Mutations in a minibinder against a LysR substrate-binding protein

The target was a LysR substrate-binding domain-containing protein from Betaproteobacteria.

Target sequence: MPETHVAWTLCETRSVLVASPDYLQRRGAPADPQALAGHDCLGYRRAGGVLSWRFEPAGGGAQVSVPTRGCFAANNSEALREAAIGGLGLAVLSDFTAQRALLDGLLVPVLPDWRPVGLFGDSLCAIRPYSPTVPKAVQVFVAWLREALKEGFPLPR

Starting binder sequence: DKKDDGVVYLKVKDSPNNYVEIKLPDDDDDLKGDKPEFFKKIIKKAEEENKKDIDLLEALLELISS

All structures and changes in affinity described here were computational predictions, not measurements.

Design 1. With the starting binder as the baseline, tyrosine 9 was mutated to valine and leucine 60 to phenylalanine. Tyr9, in the first strand, had paired its backbone with target Ile127 and rested against that residue, while Leu60, in the second helix, had touched target Leu149 and Phe153. Predicted affinity fell, and neither mutation was kept. Val9 preserved the backbone pairing but gave up the packing, and Phe60 reached target Leu124, Leu145 and Leu149 while leaving Phe153. Binder Lys13 and Asp14 also lost their backbone hydrogen bonds to target Gly121. Either the smaller strand residue or the bulkier helix residue could have been responsible.

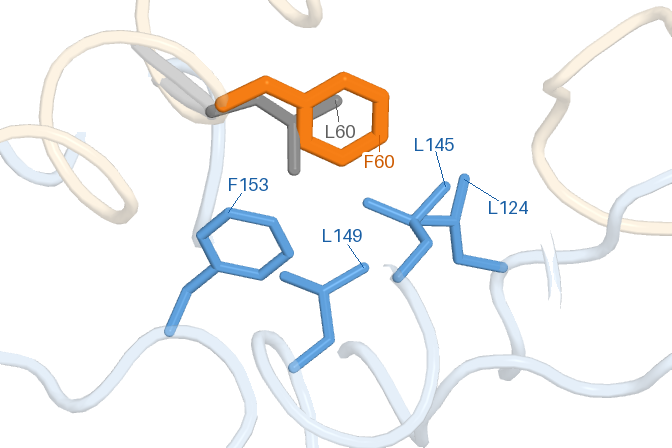
Leucine 60 to phenylalanine beside target Leu124, Leu145, Leu149 and Phe153, with the old side chain in gray, the new one in orange and target residues in blue. Throughout, dashed lines are the polar contacts of just the one model drawn; a bond that most other predictions lack is treated as absent in the text.

Design 2. Lysine 11 was mutated to phenylalanine and isoleucine 54 to tyrosine. Both had made backbone hydrogen bonds, Lys11 from the first strand to target Cys125 and Ile54 from the second helix to target Glu78. Predicted affinity was essentially unchanged, so the baseline stood. Both bonds survived, with Phe11 now lying against target Cys125 and Ile127 and Tyr54 against Glu78. Backbone bonding probably left these positions some freedom in their side chains, and any benefit from the rings may have been offset by losses elsewhere, including the bonds to target Gly121.

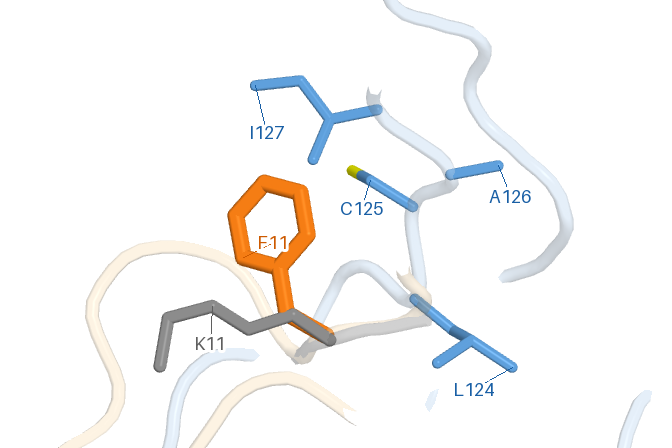
Lysine 11 to phenylalanine, with target Leu124, Cys125, Ala126 and Ile127.

Design 3. The mutation was glutamate 62 to arginine, at a position in the second helix that had formed a salt bridge with target Arg100. The charge reversal made little difference to predicted affinity and was not adopted. Arg62 lay against target Arg100 despite their like charges. The salt bridge apparently contributed little, or contact between the two long side chains made up for it.

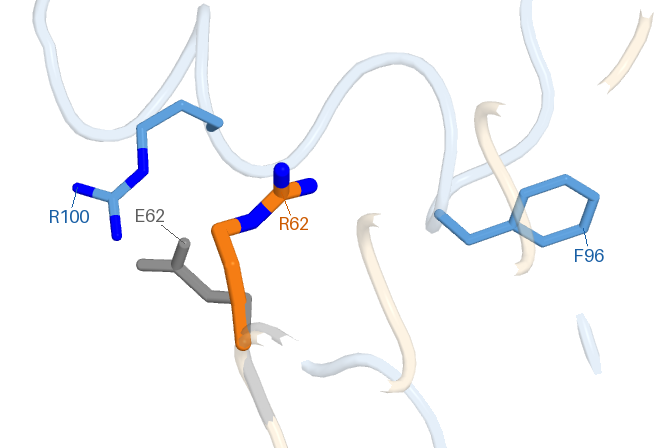
Glutamate 62 to arginine, with target Phe96 and Arg100.

Design 4. Leucine 10, which had contacted target Ala126 and Leu145 from the first strand, was mutated to phenylalanine. The result was a fall in predicted affinity, and leucine was retained. The ring kept both partners and also reached Phe141 and the target's own Leu10. However, binder Val8 lost contact with target Phe141, and the backbone bonds to target Gly121 disappeared. The site seemed to fit leucine already, so that a larger hydrophobic group gained contacts at its neighbors' expense.

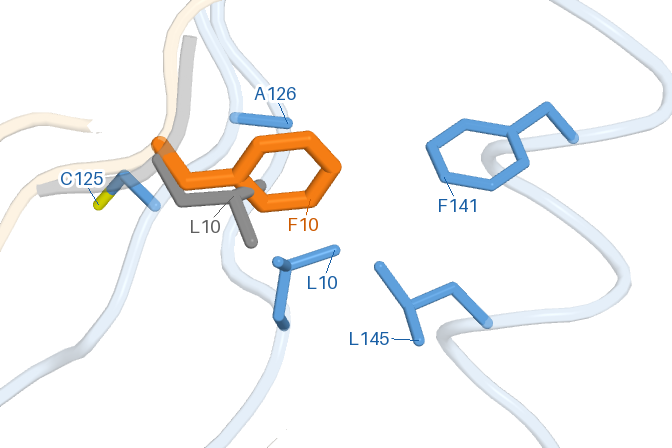
Binder leucine 10 to phenylalanine, with target Leu10, Ala126, Phe141 and Leu145.

Design 5. Aspartate 14 was mutated to lysine in the loop after the first strand, where it had shared a backbone hydrogen bond with target Gly121. Predicted affinity dropped, leaving the baseline in place. Lys14 only grazed Gly121, and contacts were lost between binder Ser15 and target Phe120 and between binder Leu10 and target Leu145. Because design 2 had lost the Gly121 bonds without a net penalty, a wider disturbance from the long, positive side chain was a likelier cause than the missing bond alone.

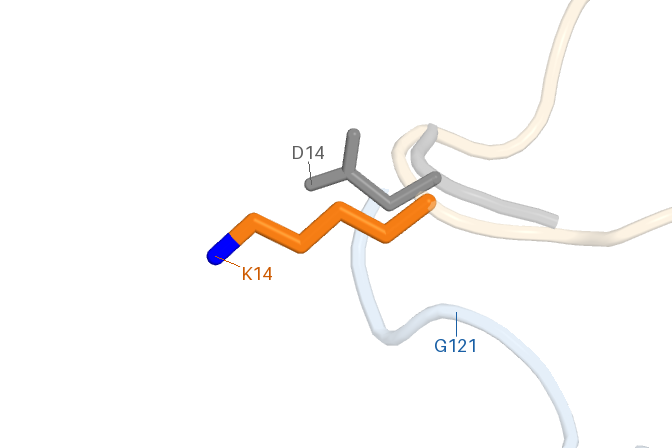
Aspartate 14 to lysine, with target Gly121.

Design 6. Two loop mutations were combined, asparagine 17 to glutamate and leucine 31 to phenylalanine. Asn17 had touched target Phe120, whereas Leu31 had no consistent partner on the target. Predicted affinity rose, and this design became the baseline. Glu17 stayed against Phe120 and formed hydrogen bonds to target Tyr44 and Ser77, including the serine backbone. Phe31 settled against target Phe141 and Trp144, and neighboring binder Asp30 gained a salt bridge to target Lys136. A longer hydrogen-bond acceptor plausibly suited the polar site, as an added ring suited the aromatic patch, but their contributions could not be separated.

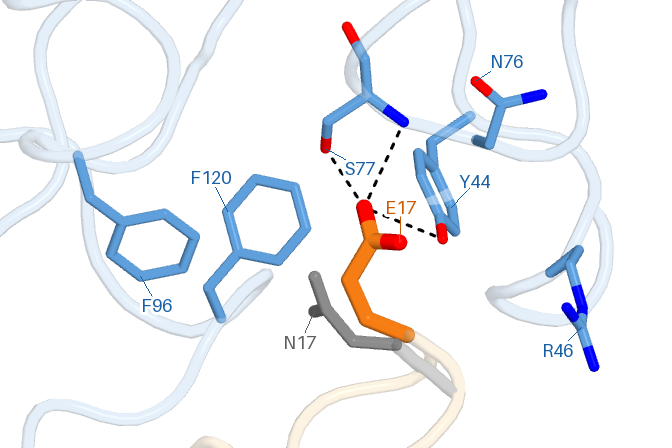
Asparagine 17 to glutamate, with target residues including Tyr44, Arg46, Ser77 and Phe120.

Design 7. Aspartate 14 was mutated to serine. In the new baseline, Asp14 had made only marginal contact with target Leu119 and Gly121. Predicted affinity held steady, and the mutation was not carried forward. Ser14 remained at the fringe of Gly121. The negative charge thus appeared dispensable here, suggesting that the earlier penalty came from something particular to lysine, although the two mutations were made on different baselines.

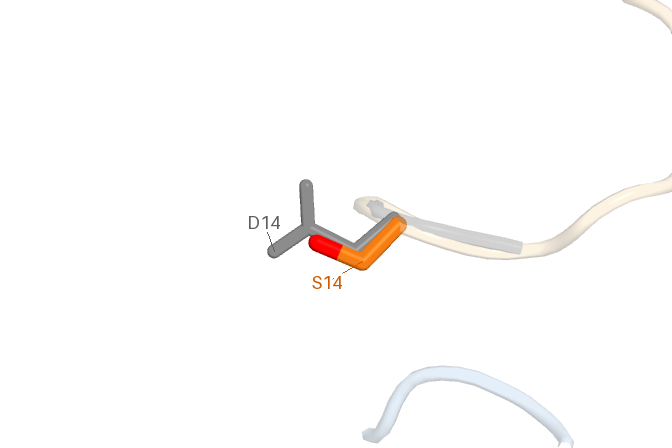
Aspartate 14 to serine, with no target residue close enough to be drawn.

Design 8. Tyrosine 9 was mutated to methionine. Its interaction in this baseline had been the backbone hydrogen bond with target Ile127. No appreciable change in predicted affinity followed, and tyrosine stayed. Met9 made the same bond, consistent with strand pairing that did not require an aromatic side chain at this position.

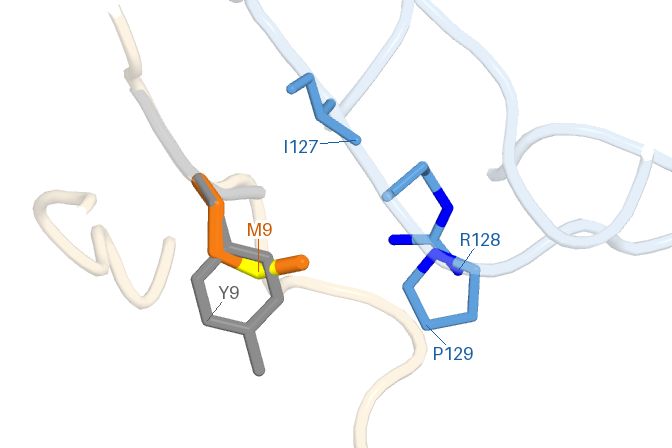
Tyrosine 9 to methionine, with target Ile127, Arg128 and Pro129.

Design 9. Leucine 56 was mutated to glutamate in the second helix, where it had nestled among target Phe96, Leu124 and Phe153. Predicted affinity fell sharply, and the mutation was discarded. The binder shifted on the target, leaving Glu56 in only glancing contact with target Tyr44, Ser77, Glu78, Phe96 and Thr97. Binder Glu17 also lost its hold on Tyr44, and binder Pro16 left target Phe120. The likely cause was the cost of burying a carboxylate among nonpolar side chains, which cannot replace the water it gives up.

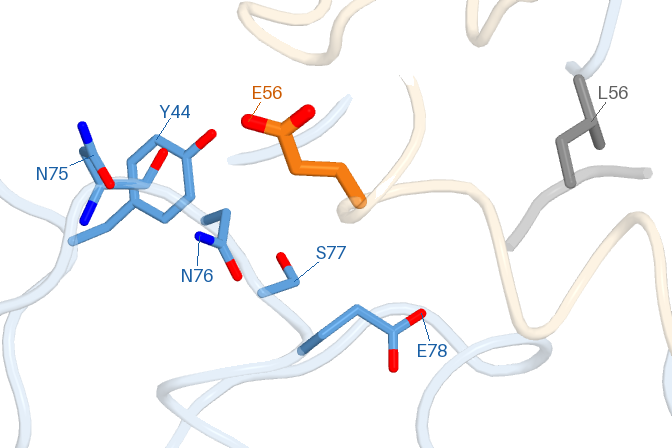
Leucine 56 to glutamate, with the old binder laid onto the new pose and target Tyr44, Asn75, Asn76, Ser77 and Glu78 drawn.

Design 10. Glutamate 17 was mutated to lysine and aspartate 53 to phenylalanine. Glu17 had hydrogen-bonded to target Tyr44 and Ser77 and touched Phe120, while Asp53, in the loop before the second helix, had made a backbone hydrogen bond to target Glu78. The pair lowered predicted affinity and was set aside. Lys17 had no stable contact with the target, and adjacent binder Pro16 came away from target Tyr44, Arg46 and Phe120. Phe53 traded the backbone bond for contact with target Phe96. Release of the loop around position 17 was a plausible cause, although the change at position 53 could have contributed.

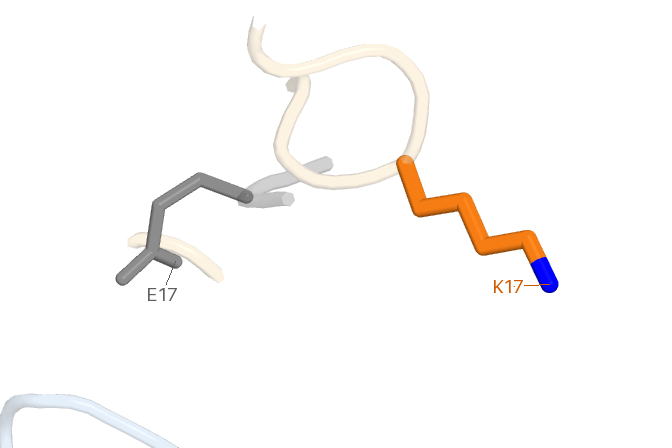
Glutamate 17 to lysine, with the old binder laid onto the new pose and no target residue near enough to be drawn.

Design 11. Leucine 63, near the end of the second helix and in contact with target Leu149, was mutated to phenylalanine. Predicted affinity declined, so the baseline was kept. Phe63 met target Ala148 instead of Leu149. The rigid ring may have been unable to fit where leucine had, and the small alanine probably offered a poorer surface in exchange.

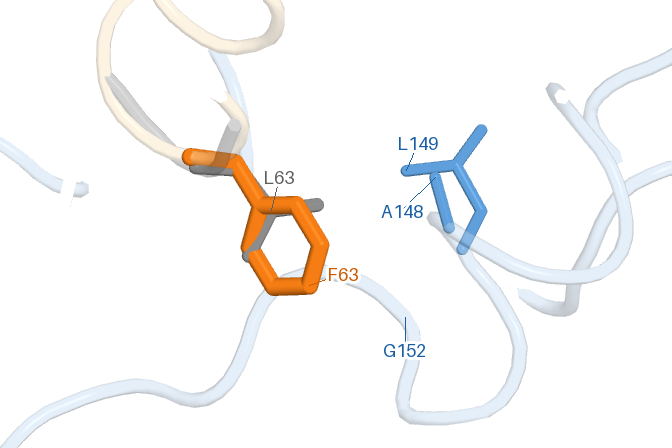
Leucine 63 to phenylalanine, with target Ala148, Leu149 and Gly152.

Design 12. The same partner of target Leu149 was changed again, this time leucine 63 to proline. A fall in predicted affinity resulted, and leucine remained. Pro63 made no lasting target contact. Farther away, binder Asp30 lost its salt bridge to target Lys136, and binder Phe31 left target Phe141. Proline is short and lacks the backbone amide hydrogen used in helical bonding, so it may have both removed a contact and unsettled the helix. Together, the two mutations at this position suggested that reaching Leu149 mattered.

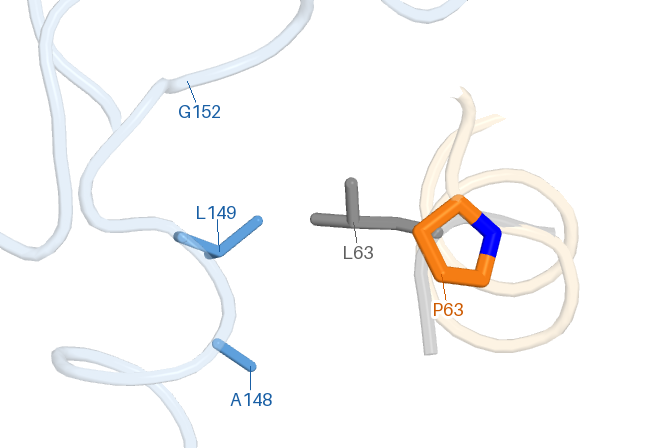
Leucine 63 to proline, with target Ala148, Leu149 and Gly152.

Design 13. Leucine 10 was mutated to lysine and isoleucine 54 to alanine. Binder Leu10 had sat against target Ala126 and Leu145, and Ile54 had bonded through its backbone to target Glu78. Predicted affinity fell steeply, and both mutations were dropped. The binder could no longer be placed reliably on the target, so no new contacts could be assigned. A charge at the hydrophobic site of position 10 was the more likely cause, since alanine can still make a backbone bond, but neither mutation was tested alone.

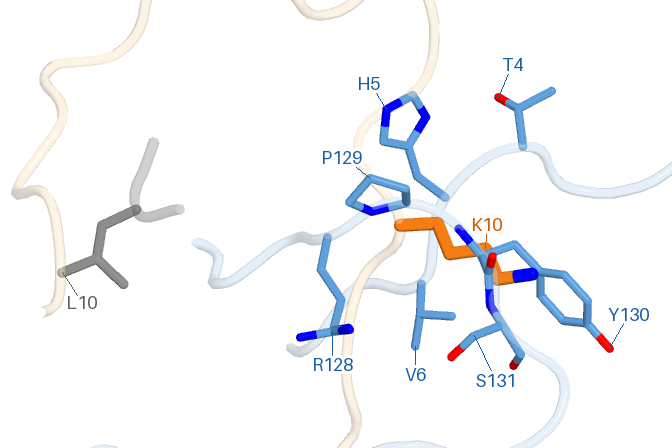
Leucine 10 to lysine, with the variant laid onto the earlier design's pose and target residues including His5, Val6, Arg128 and Tyr130 drawn.

Design 14. Glycine 6 was mutated to arginine in the loop before the first strand, where it had only brushed target Val138. This raised predicted affinity, and the design became the baseline. Arg6 itself made just a faint contact with target Ala137. Nearby, binder Val8 gained contact with target Arg128, while binder Asp5 lost its backbone hydrogen bond to that residue. These contacts did not clearly explain the gain, though replacing a flexible glycine may have steadied the entry to the strand.

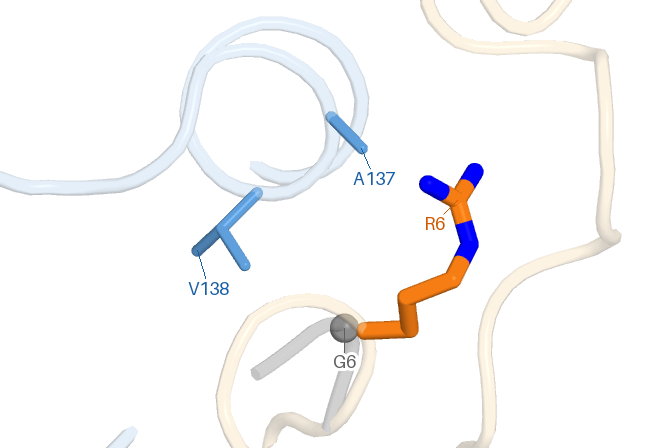
Glycine 6 to arginine, with target Ala137 and Val138.

Design 15. Proline 36, a residue of the first helix with no regular target contact, was mutated to glutamate. Predicted affinity stayed about level, and the baseline did not change. Glu36 likewise made no steady contact, which probably explained why so different a side chain was tolerated.

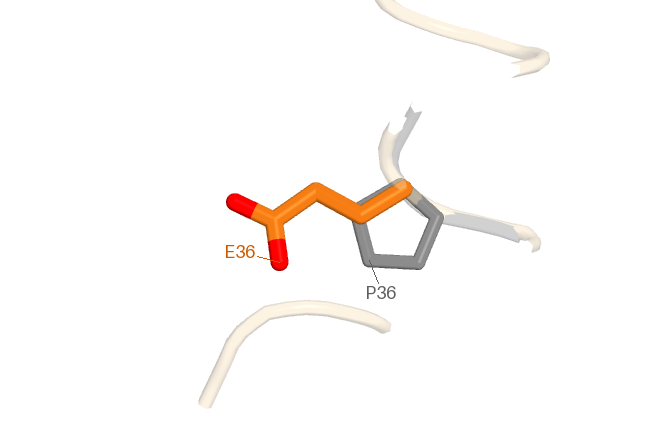
Proline 36 to glutamate, with no target residue within drawing distance.

Design 16. Lysine 52 was mutated to glycine and isoleucine 54 to threonine. Lys52, in the loop before the second helix, had lightly touched target Asn76 and Glu78, and Ile54 had made its backbone bond to Glu78. Predicted affinity went down, and neither mutation was retained. Thr54 added a side-chain hydrogen bond to Glu78, which Gly52 scarcely reached. Contacts also rearranged near the binder's amino terminus, where Val8 left target Phe141. A more flexible loop or the loss of isoleucine's nonpolar bulk may have outweighed the new bond, but the two effects were not distinguished.

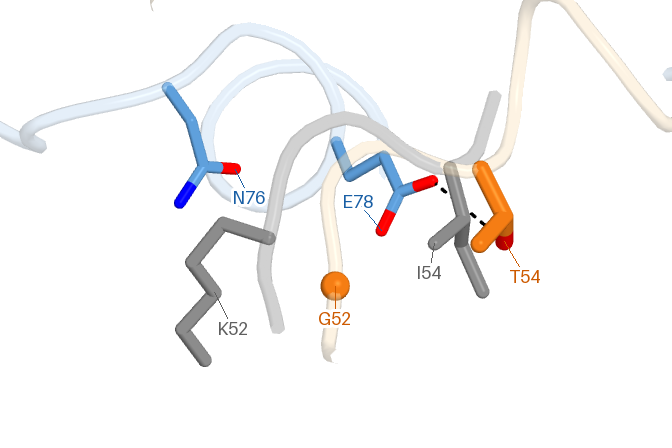
Isoleucine 54 to threonine and lysine 52 to glycine, with target Asn76 and Glu78.

Design 14 was the best overall, combining glycine 6 to arginine, asparagine 17 to glutamate and leucine 31 to phenylalanine. Its predicted affinity was far above that of the starting binder, and its interface was modelled with confidence.

Final binder sequence: DKKDDRVVYLKVKDSPENYVEIKLPDDDDDFKGDKPEFFKKIIKKAEEENKKDIDLLEALLELISS

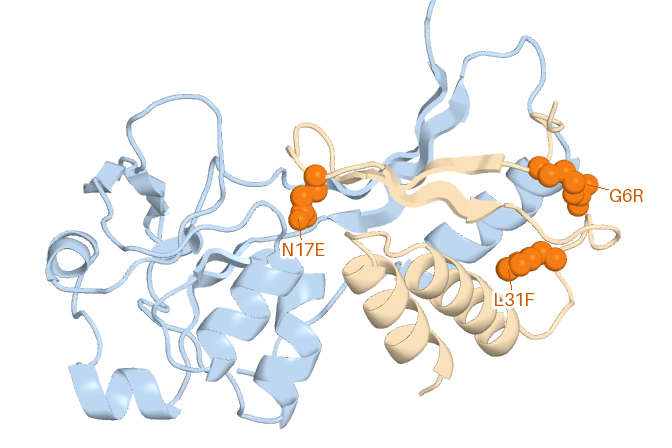
The whole final complex, with the target in pale blue, the binder in pale orange and the side chains that differ from the start as orange spheres.

The predictions favored a binder that paired a strand with the target's backbone and covered the hydrophobic surfaces around it. Binder residues 9, 11 and 13 bonded to target Ile127, Cys125 and Ser123, respectively, and positions 9 and 11 tolerated some variation in side chain. Leucine was preferred over the alternatives tried at binder position 10, against target Ala126 and Leu145, at position 56, against Phe96, Leu124 and Phe153, and at position 63, against Leu149. The same may have held at position 60, which was never changed alone. In the binder's loops, the predictions favored glutamate at 17, accepting hydrogen bonds from target Ser77, together with phenylalanine at 31, against target Phe141 and Trp144. Arginine was also preferred to glycine at 6, for reasons that remained uncertain.

The largest predicted losses came with a charge in place of a hydrophobic interface leucine, at binder position 56 and, alongside a second mutation, at 10. The predictions also disfavored phenylalanine at 10 or 63, proline at 63, lysine at 14, and the paired mutations that included lysine at 17 or glycine at 52. Positions 36 and 62, by contrast, accepted changes of charge. An added ring or hydrogen bond did not by itself ensure higher predicted affinity.